Side-chain replacements in a nanobody directed at methylmalonyl-CoA epimerase

Target, a bacterial methylmalonyl-CoA epimerase: MDLFKVGELYHVGIAVHDALKVAKLYSDVLGLKIEHDETVPDQGVRAIMLSNDKSNSSAIELLEPVVENSSISKFLEKRGEGMHHICYLVEDINVGIKFLEDKNIEMIDRVPREGLNSTIVAFAHPKSLNGVLIELAQKV

Starting binder, a 116-residue nanobody: QVQLQESGGGLVQAGGSLRLSCAASGNISSNATMGWYRQAPGKEREFVAGIFRDFTNYADSVKGRFTISRDNAKNTVYLQMNSLKPEDTAVYYCAANRSILLPNYWGQGTQVTVSS

Backbone model:
């Protein structure tokens, strides 16, 4: 059995109605800085990444839907604003997918897909993970 | 926009073979994740096989019998189905992954019927 474990916590994704408004709030009250603000219509989202000044710090990823039929839109309809997913870096996403499947974790992505910021990613379904949507990301 | 067109379905006796094809047209990356799903009457659509670059994965029920492959020059993904069983009877759909935040592109489906 291959040994698998996640690396660093890469980011926490938060579904919001207005990413810029929340980014300004978090900047004002938590001192976080906007590292990246990108609207990607073909991906259906505006993503604003926030972090502090510390090296290797995890980021907050604010996700605002820009289309009606995205997973973020559906999350907002059902759950309201809040934490959407947790993302961990991994060294080998294919090993990770196989390991989780062998543990009977339901995978949304049974095969990796291209992610943002030069990553490949795979989501594990929250049903087997106590309600938490977990993303694995491998930098490429 | 991306359009996916499946072909190669049909009627086959148990133990036989079929090769499904999925031709992709439109603006689709050669690195896009592609897959095959199937839906039997009265059941939910289920994963069959997927391919991303050199990585492939299969549903347990088809491992060793089905092989997914990709011809980037033809923008086509194949599903070679060997040792077919009656429980493989379903409409088979080709899918192309978009961002996890958006729905996949789907083909129209092709019927595979395996007689005993």

The site has two main parts. The binder's CDR1 and CDR2 loops meet the target's R110–P112 loop and neighboring helix residues such as N94 and E101. CDR3 reaches from target R113 and F123 across to Q43–V45 and N69–I72. Numbering runs sequentially along each chain and follows no antibody scheme.

All structures and binding effects here are computed, and none is measured. Each mutant is built on and compared with the incumbent, the best design up to that point.

The first mutant is N57D+S99D. In CDR2, N57 hydrogen-bonds to target E101 and the R110 backbone, while S99 in CDR3 hydrogen-bonds to and rests against target Q43. With these replacements, engagement with the target is predicted to be impaired, and the starting design stays. D57 forms a salt bridge with target R110 but puts a negative charge near E101. D99 bonds to target S71 instead of Q43, and binder L101 loses its contacts with target V45, S71 and I72. Charge repulsion and the disturbed CDR3 could both contribute.

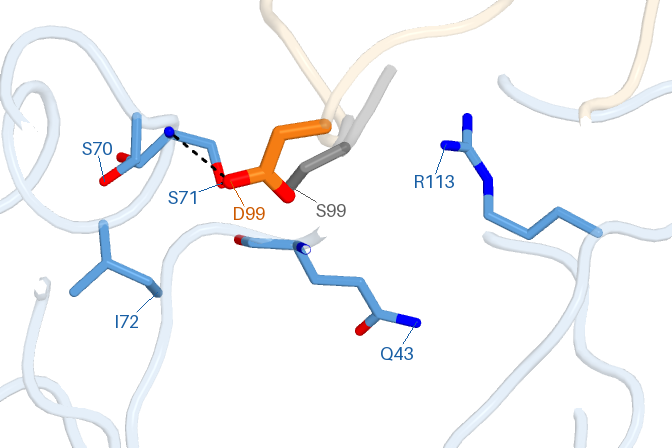
S99D near target Q43, S71 and R113, with the old binder laid onto the new pose, the old side chain in gray, the new one in orange and target residues in blue. Dashes in these pictures mark polar contacts in a single prediction; the text goes by what most predictions agree on, which may be fewer bonds.

N97Q lengthens a CDR3 amide that lies against target R113. This replacement has little effect on predicted binding and is not retained. Q97 lies against the same arginine, so the extra methylene appears to add little.

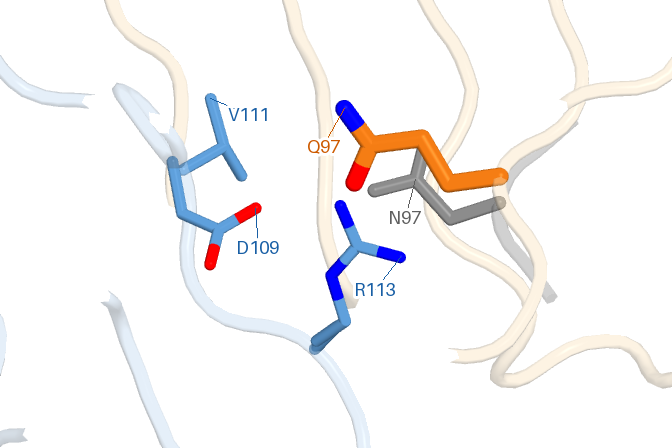
N97Q beside target D109, V111 and R113.

F55Y+I100P alters two loops. F55 in CDR2 contacts target N94, V111 and P112, and I100 in CDR3 contacts target I108, R113 and F123. The mutant is predicted to gain affinity and becomes the incumbent. Y55 sits against target N94, P112 and I120, and P100 against R113, V121 and F123, although binder R98 loses a backbone hydrogen bond to target R113. Tyrosine preserves an aromatic face and proline may stiffen CDR3, but the gain cannot be assigned to either alone.

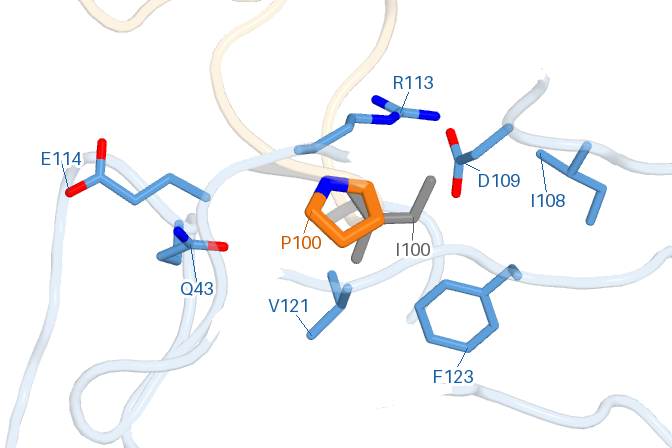
I100P among target I108, R113, V121 and F123.

Y55Q exchanges the ring lying on target N94, P112 and I120 for a flexible amide. If the binder takes on this replacement, its engagement is expected to weaken, so tyrosine stays. Q55 hydrogen-bonds to target N94 but gives up the packing. A polar bond apparently cannot compensate for a ring covering the nonpolar proline and isoleucine.

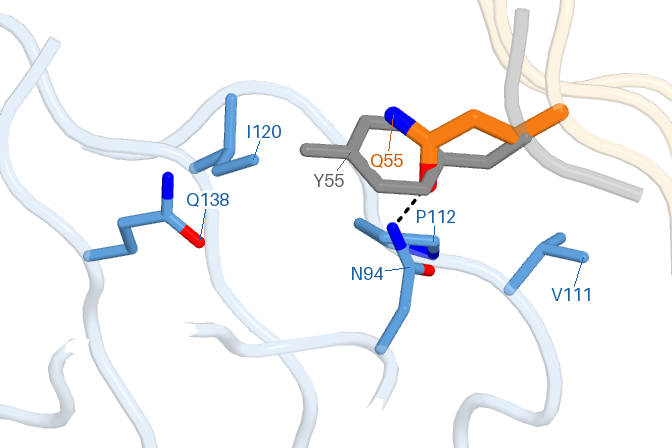
Y55Q near target N94, P112 and I120.

Y58E replaces a CDR2 residue whose backbone hydrogen-bonds to target R110. Once introduced, it leaves modelled binding about the same, and the incumbent stands. E58 has no persistent contact with the target, which suggests that neither the tyrosine ring nor that bond contributes much.

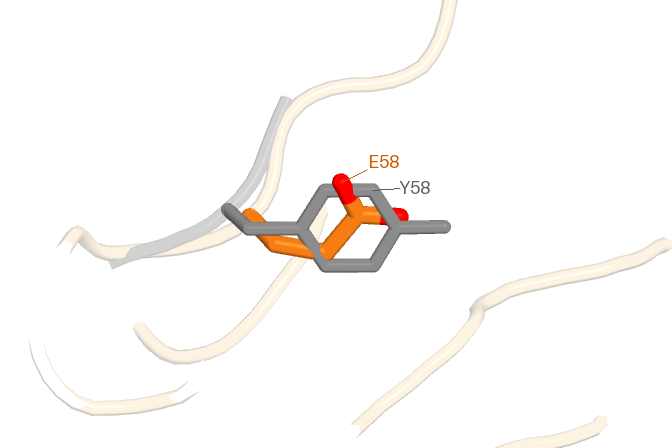
Y58E, with no target residue close enough to be drawn.

L101P affects a CDR3 leucine that nestles against target V45 and I72 and forms a backbone-to-backbone hydrogen bond with S71. The variant is predicted to lose affinity and is dropped. P101 merely rests on target S71, and the neighboring binder residues S99 and L102 lose contacts with target R113 and S70, respectively. Proline has no backbone NH to donate and less reach than leucine, which probably explains the loss of both the bond and the hydrophobic packing.

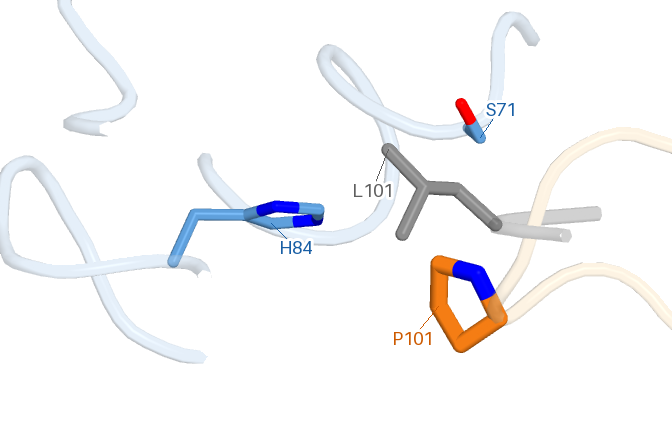
L101P near target S71 and H84, with the old binder laid onto the new pose.

N31M+Y58Q combines a replacement in CDR1, where N31 only grazes target E114, with another at Y58, whose backbone bonds to target R110. With this pair, engagement is expected to be roughly preserved, and neither is carried forward. M31 makes no lasting contact, Q58 only brushes target R110, and binder T33 no longer packs against target V111. Both replaced side chains seem peripheral.

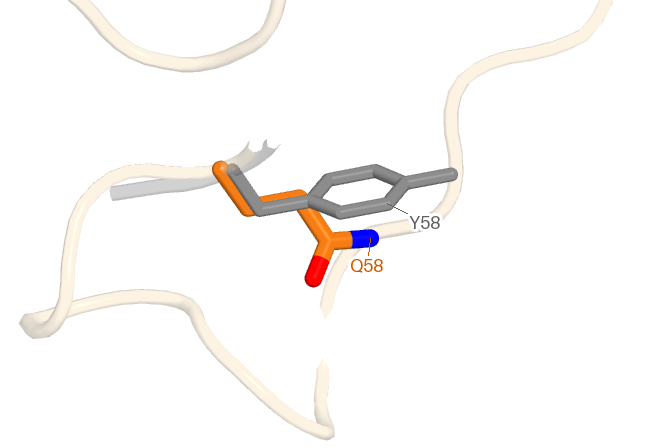
Y58Q, with no target residue within drawing distance.

F52A removes a CDR2 ring that spans target P112, R113, E114 and I120. The replacement impairs predicted binding, and F52 is kept. A52 reaches only target P112. Binder Y55 picks up target V111, but this presumably does not make up for the surface the phenylalanine covered.

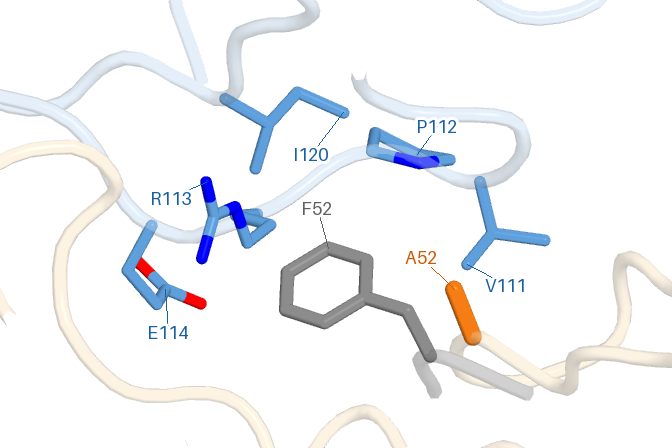
F52A beside target P112, R113, E114 and I120.

P103R replaces the CDR3 proline resting on target N69. This variant is computed to lose affinity and is set aside. R103 still lies against target N69 and adds a hydrogen bond to its backbone, while binder Y58 loses its bond to target R110. Since that bond appears dispensable in other mutants, the contacts do not explain the result well. Loss of proline's restraint on the loop is one possibility.

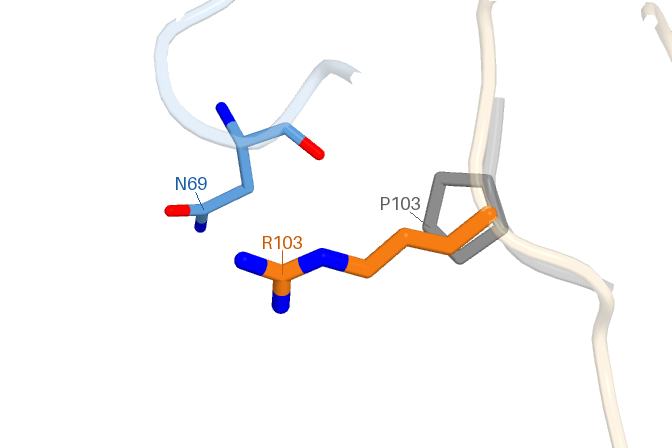
P103R next to target N69.

I51F+S99Y enlarges two side chains. I51 in CDR2 is only marginally in contact with target V111, whereas S99 hydrogen-bonds to the side chain and backbone of target Q43 and, through its own backbone, to R113. If the binder takes on both, its predicted engagement is impaired, so the incumbent holds. F51 remains marginal. Y99 lies against target D42, Q43 and E114 and keeps the R113 bond, but loses those to Q43. That loss is a plausible cause, though an effect of F51 cannot be excluded.

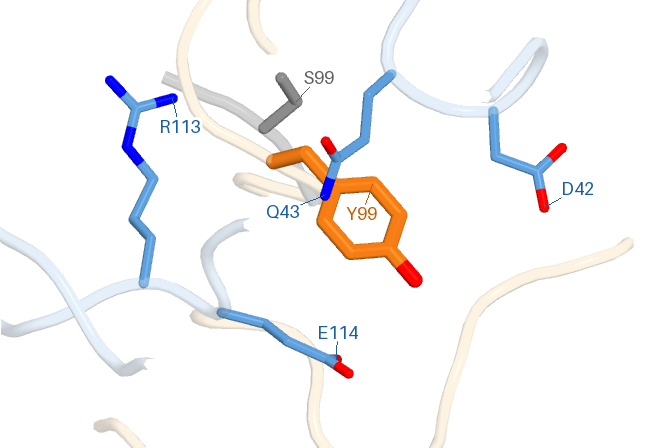
S99Y among target D42, Q43, R113 and E114.

T56I changes a CDR2 residue with no consistent target contact. It has essentially no effect on predicted binding and is not adopted. I56 just skims target N94, probably too lightly for its added hydrophobicity to matter.

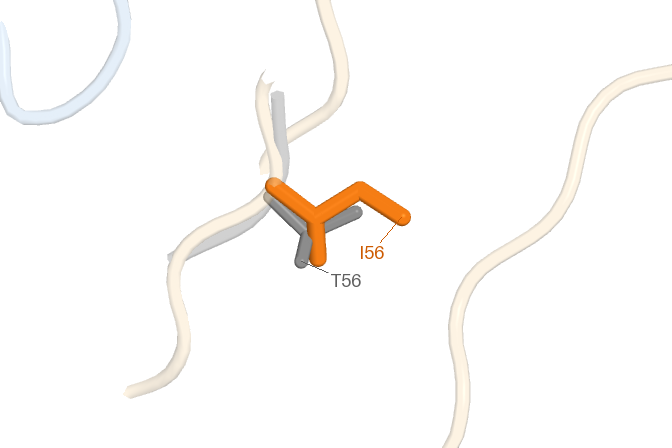
T56I, with no target residue near enough to be shown.

F52W+S99N enlarges the ring on target P112, R113, E114 and I120 and replaces the serine bonded to target Q43 and R113. The mutant is predicted to lose much of its affinity and is discarded. The model cannot place it on the target with confidence, so no new contacts can be described. Either larger side chain might disrupt a close fit, but their effects cannot be separated.

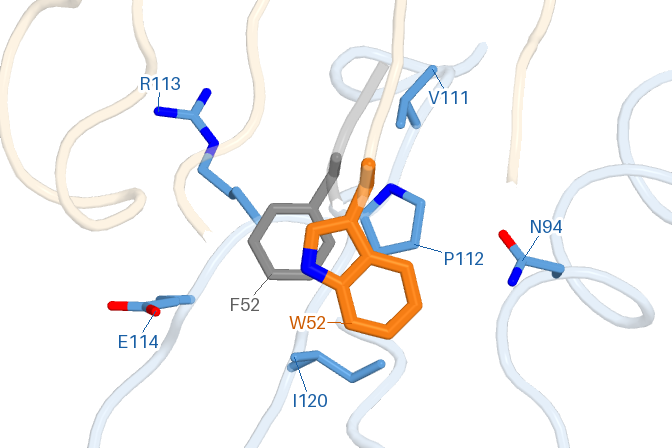
F52W with target P112, R113, E114 and I120.

T33Q lengthens a CDR1 residue that touches target V111 and hydrogen-bonds to the P112 backbone. With this replacement, engagement is expected to be enhanced, and the mutant becomes the incumbent. Q33 hydrogen-bonds to target D109 and the backbones of V111 and P112, and lies along V111 and R113. Binder K63 also no longer sits near the like-charged target K98. The longer amide probably succeeds by reaching polar groups on this loop that threonine cannot.

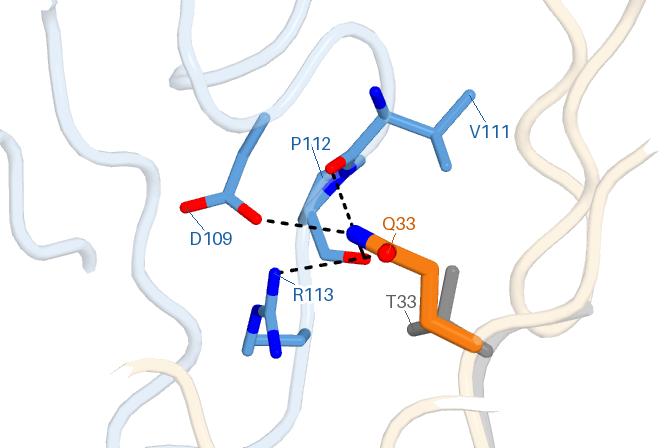
T33Q beside target D109, V111, P112 and R113.

L101Y puts a ring in place of the leucine that contacts target V45 and I72 and pairs its backbone with S71. Introduced into the binder, it improves predicted binding and is carried forward. Y101 keeps these interactions and extends to target L63 and F123, although a salt bridge between binder R98 and target D42 is lost. The ring appears to fill a hydrophobic pocket more completely than leucine.

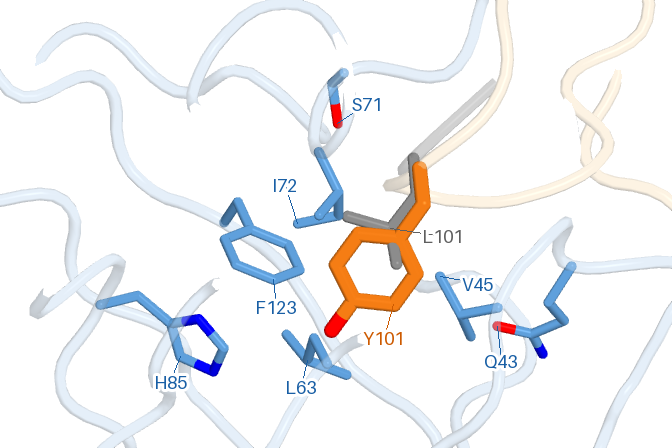
L101Y among target V45, L63, S71, I72 and F123.

S99D now appears alone. In the incumbent, S99 rests on target Q43, hydrogen-bonds to its backbone and makes a backbone bond to R113. The variant is predicted to suffer a large loss of affinity, and serine stays. D99 retains the packing and the R113 bond but not the bond to Q43. Unlike a hydroxyl, a carboxylate cannot donate a hydrogen bond, and its charge may be unwelcome near target D42. A need for a small hydroxyl here would fit the tyrosine and asparagine mutants as well.

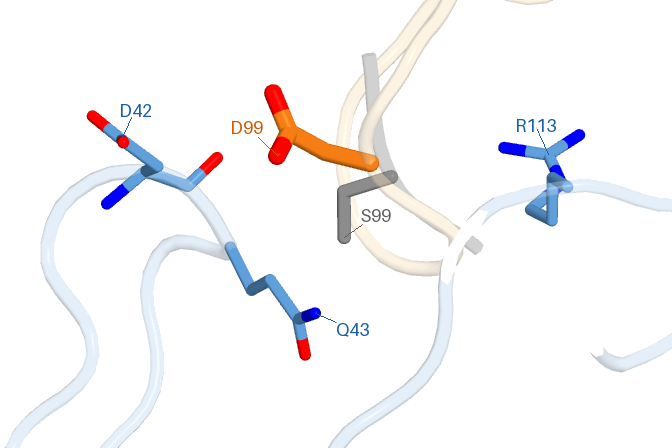
S99D near target D42, Q43 and R113.

A59L enlarges a CDR2 residue at the fringe of target R110. If the binder takes it on, modelled engagement is about unchanged, and the incumbent remains. L59 makes equally slight contact, so the extra bulk seems to find nothing to pack against.

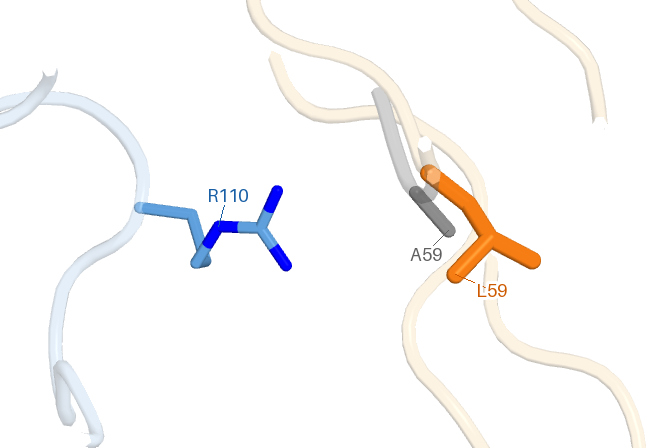
A59L next to target R110.

Y101K replaces the ring lodged against target V45, L63, I72 and F123, whose backbone pairs with S71. The replacement severely impairs predicted binding and is rejected. K101 keeps the backbone bond and most of the packing but loses target F123. The likely additional cost is placing a charge among nonpolar side chains, where leucine and tyrosine are both accommodated.

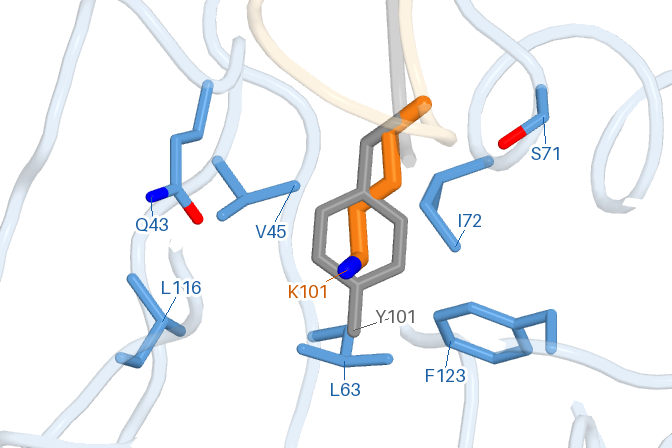
Y101K among target V45, L63, I72 and F123.

The best design overall is T33Q+F55Y+I100P+L101Y. It is predicted to bind far better than the starting nanobody, and its interface is modelled with confidence.

Final binder: QVQLQESGGGLVQAGGSLRLSCAASGNISSNAQMGWYRQAPGKEREFVAGIFRDYTNYADSVKGRFTISRDNAKNTVYLQMNSLKPEDTAVYYCAANRSPYLPNYWGQGTQVTVSS

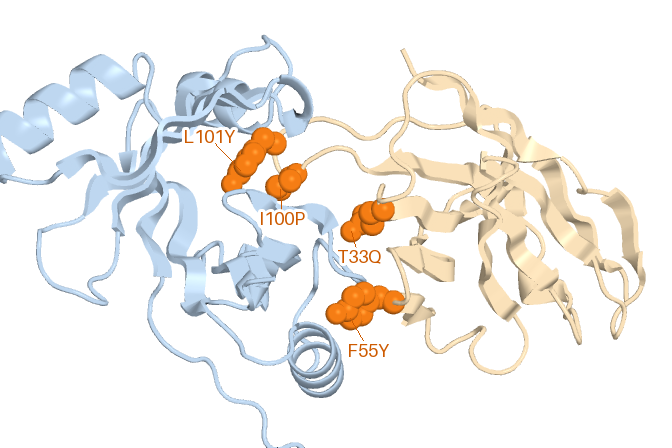
The final complex, with the target in pale blue, the binder in pale orange and the side chains that differ from the start as orange spheres.

The predictions favor a binder that combines aromatic packing with well-placed neutral hydrogen-bonding groups. In CDR3, position 101 does best with a large uncharged ring against target V45, L63, I72 and F123, and a backbone free to bond with S71. Position 99 favors serine next to target Q43, and 103 favors proline over arginine. Proline also suits position 100, though its benefit is seen only together with Y55. On the other part of the site, the predictions favor glutamine at binder position 33 to bond with target D109, V111 and P112, and aromatic rings at 52 and 55 to cover target P112 and I120.

The replacements tried at binder positions 31, 56, 58, 59 and 97 make little predicted difference. The predictions argue against lysine or proline at 101, aspartate at 99, and removal of either CDR2 ring. Larger residues at 52 and 99 and aspartate at 57 also look unfavorable, but that evidence comes only from paired replacements.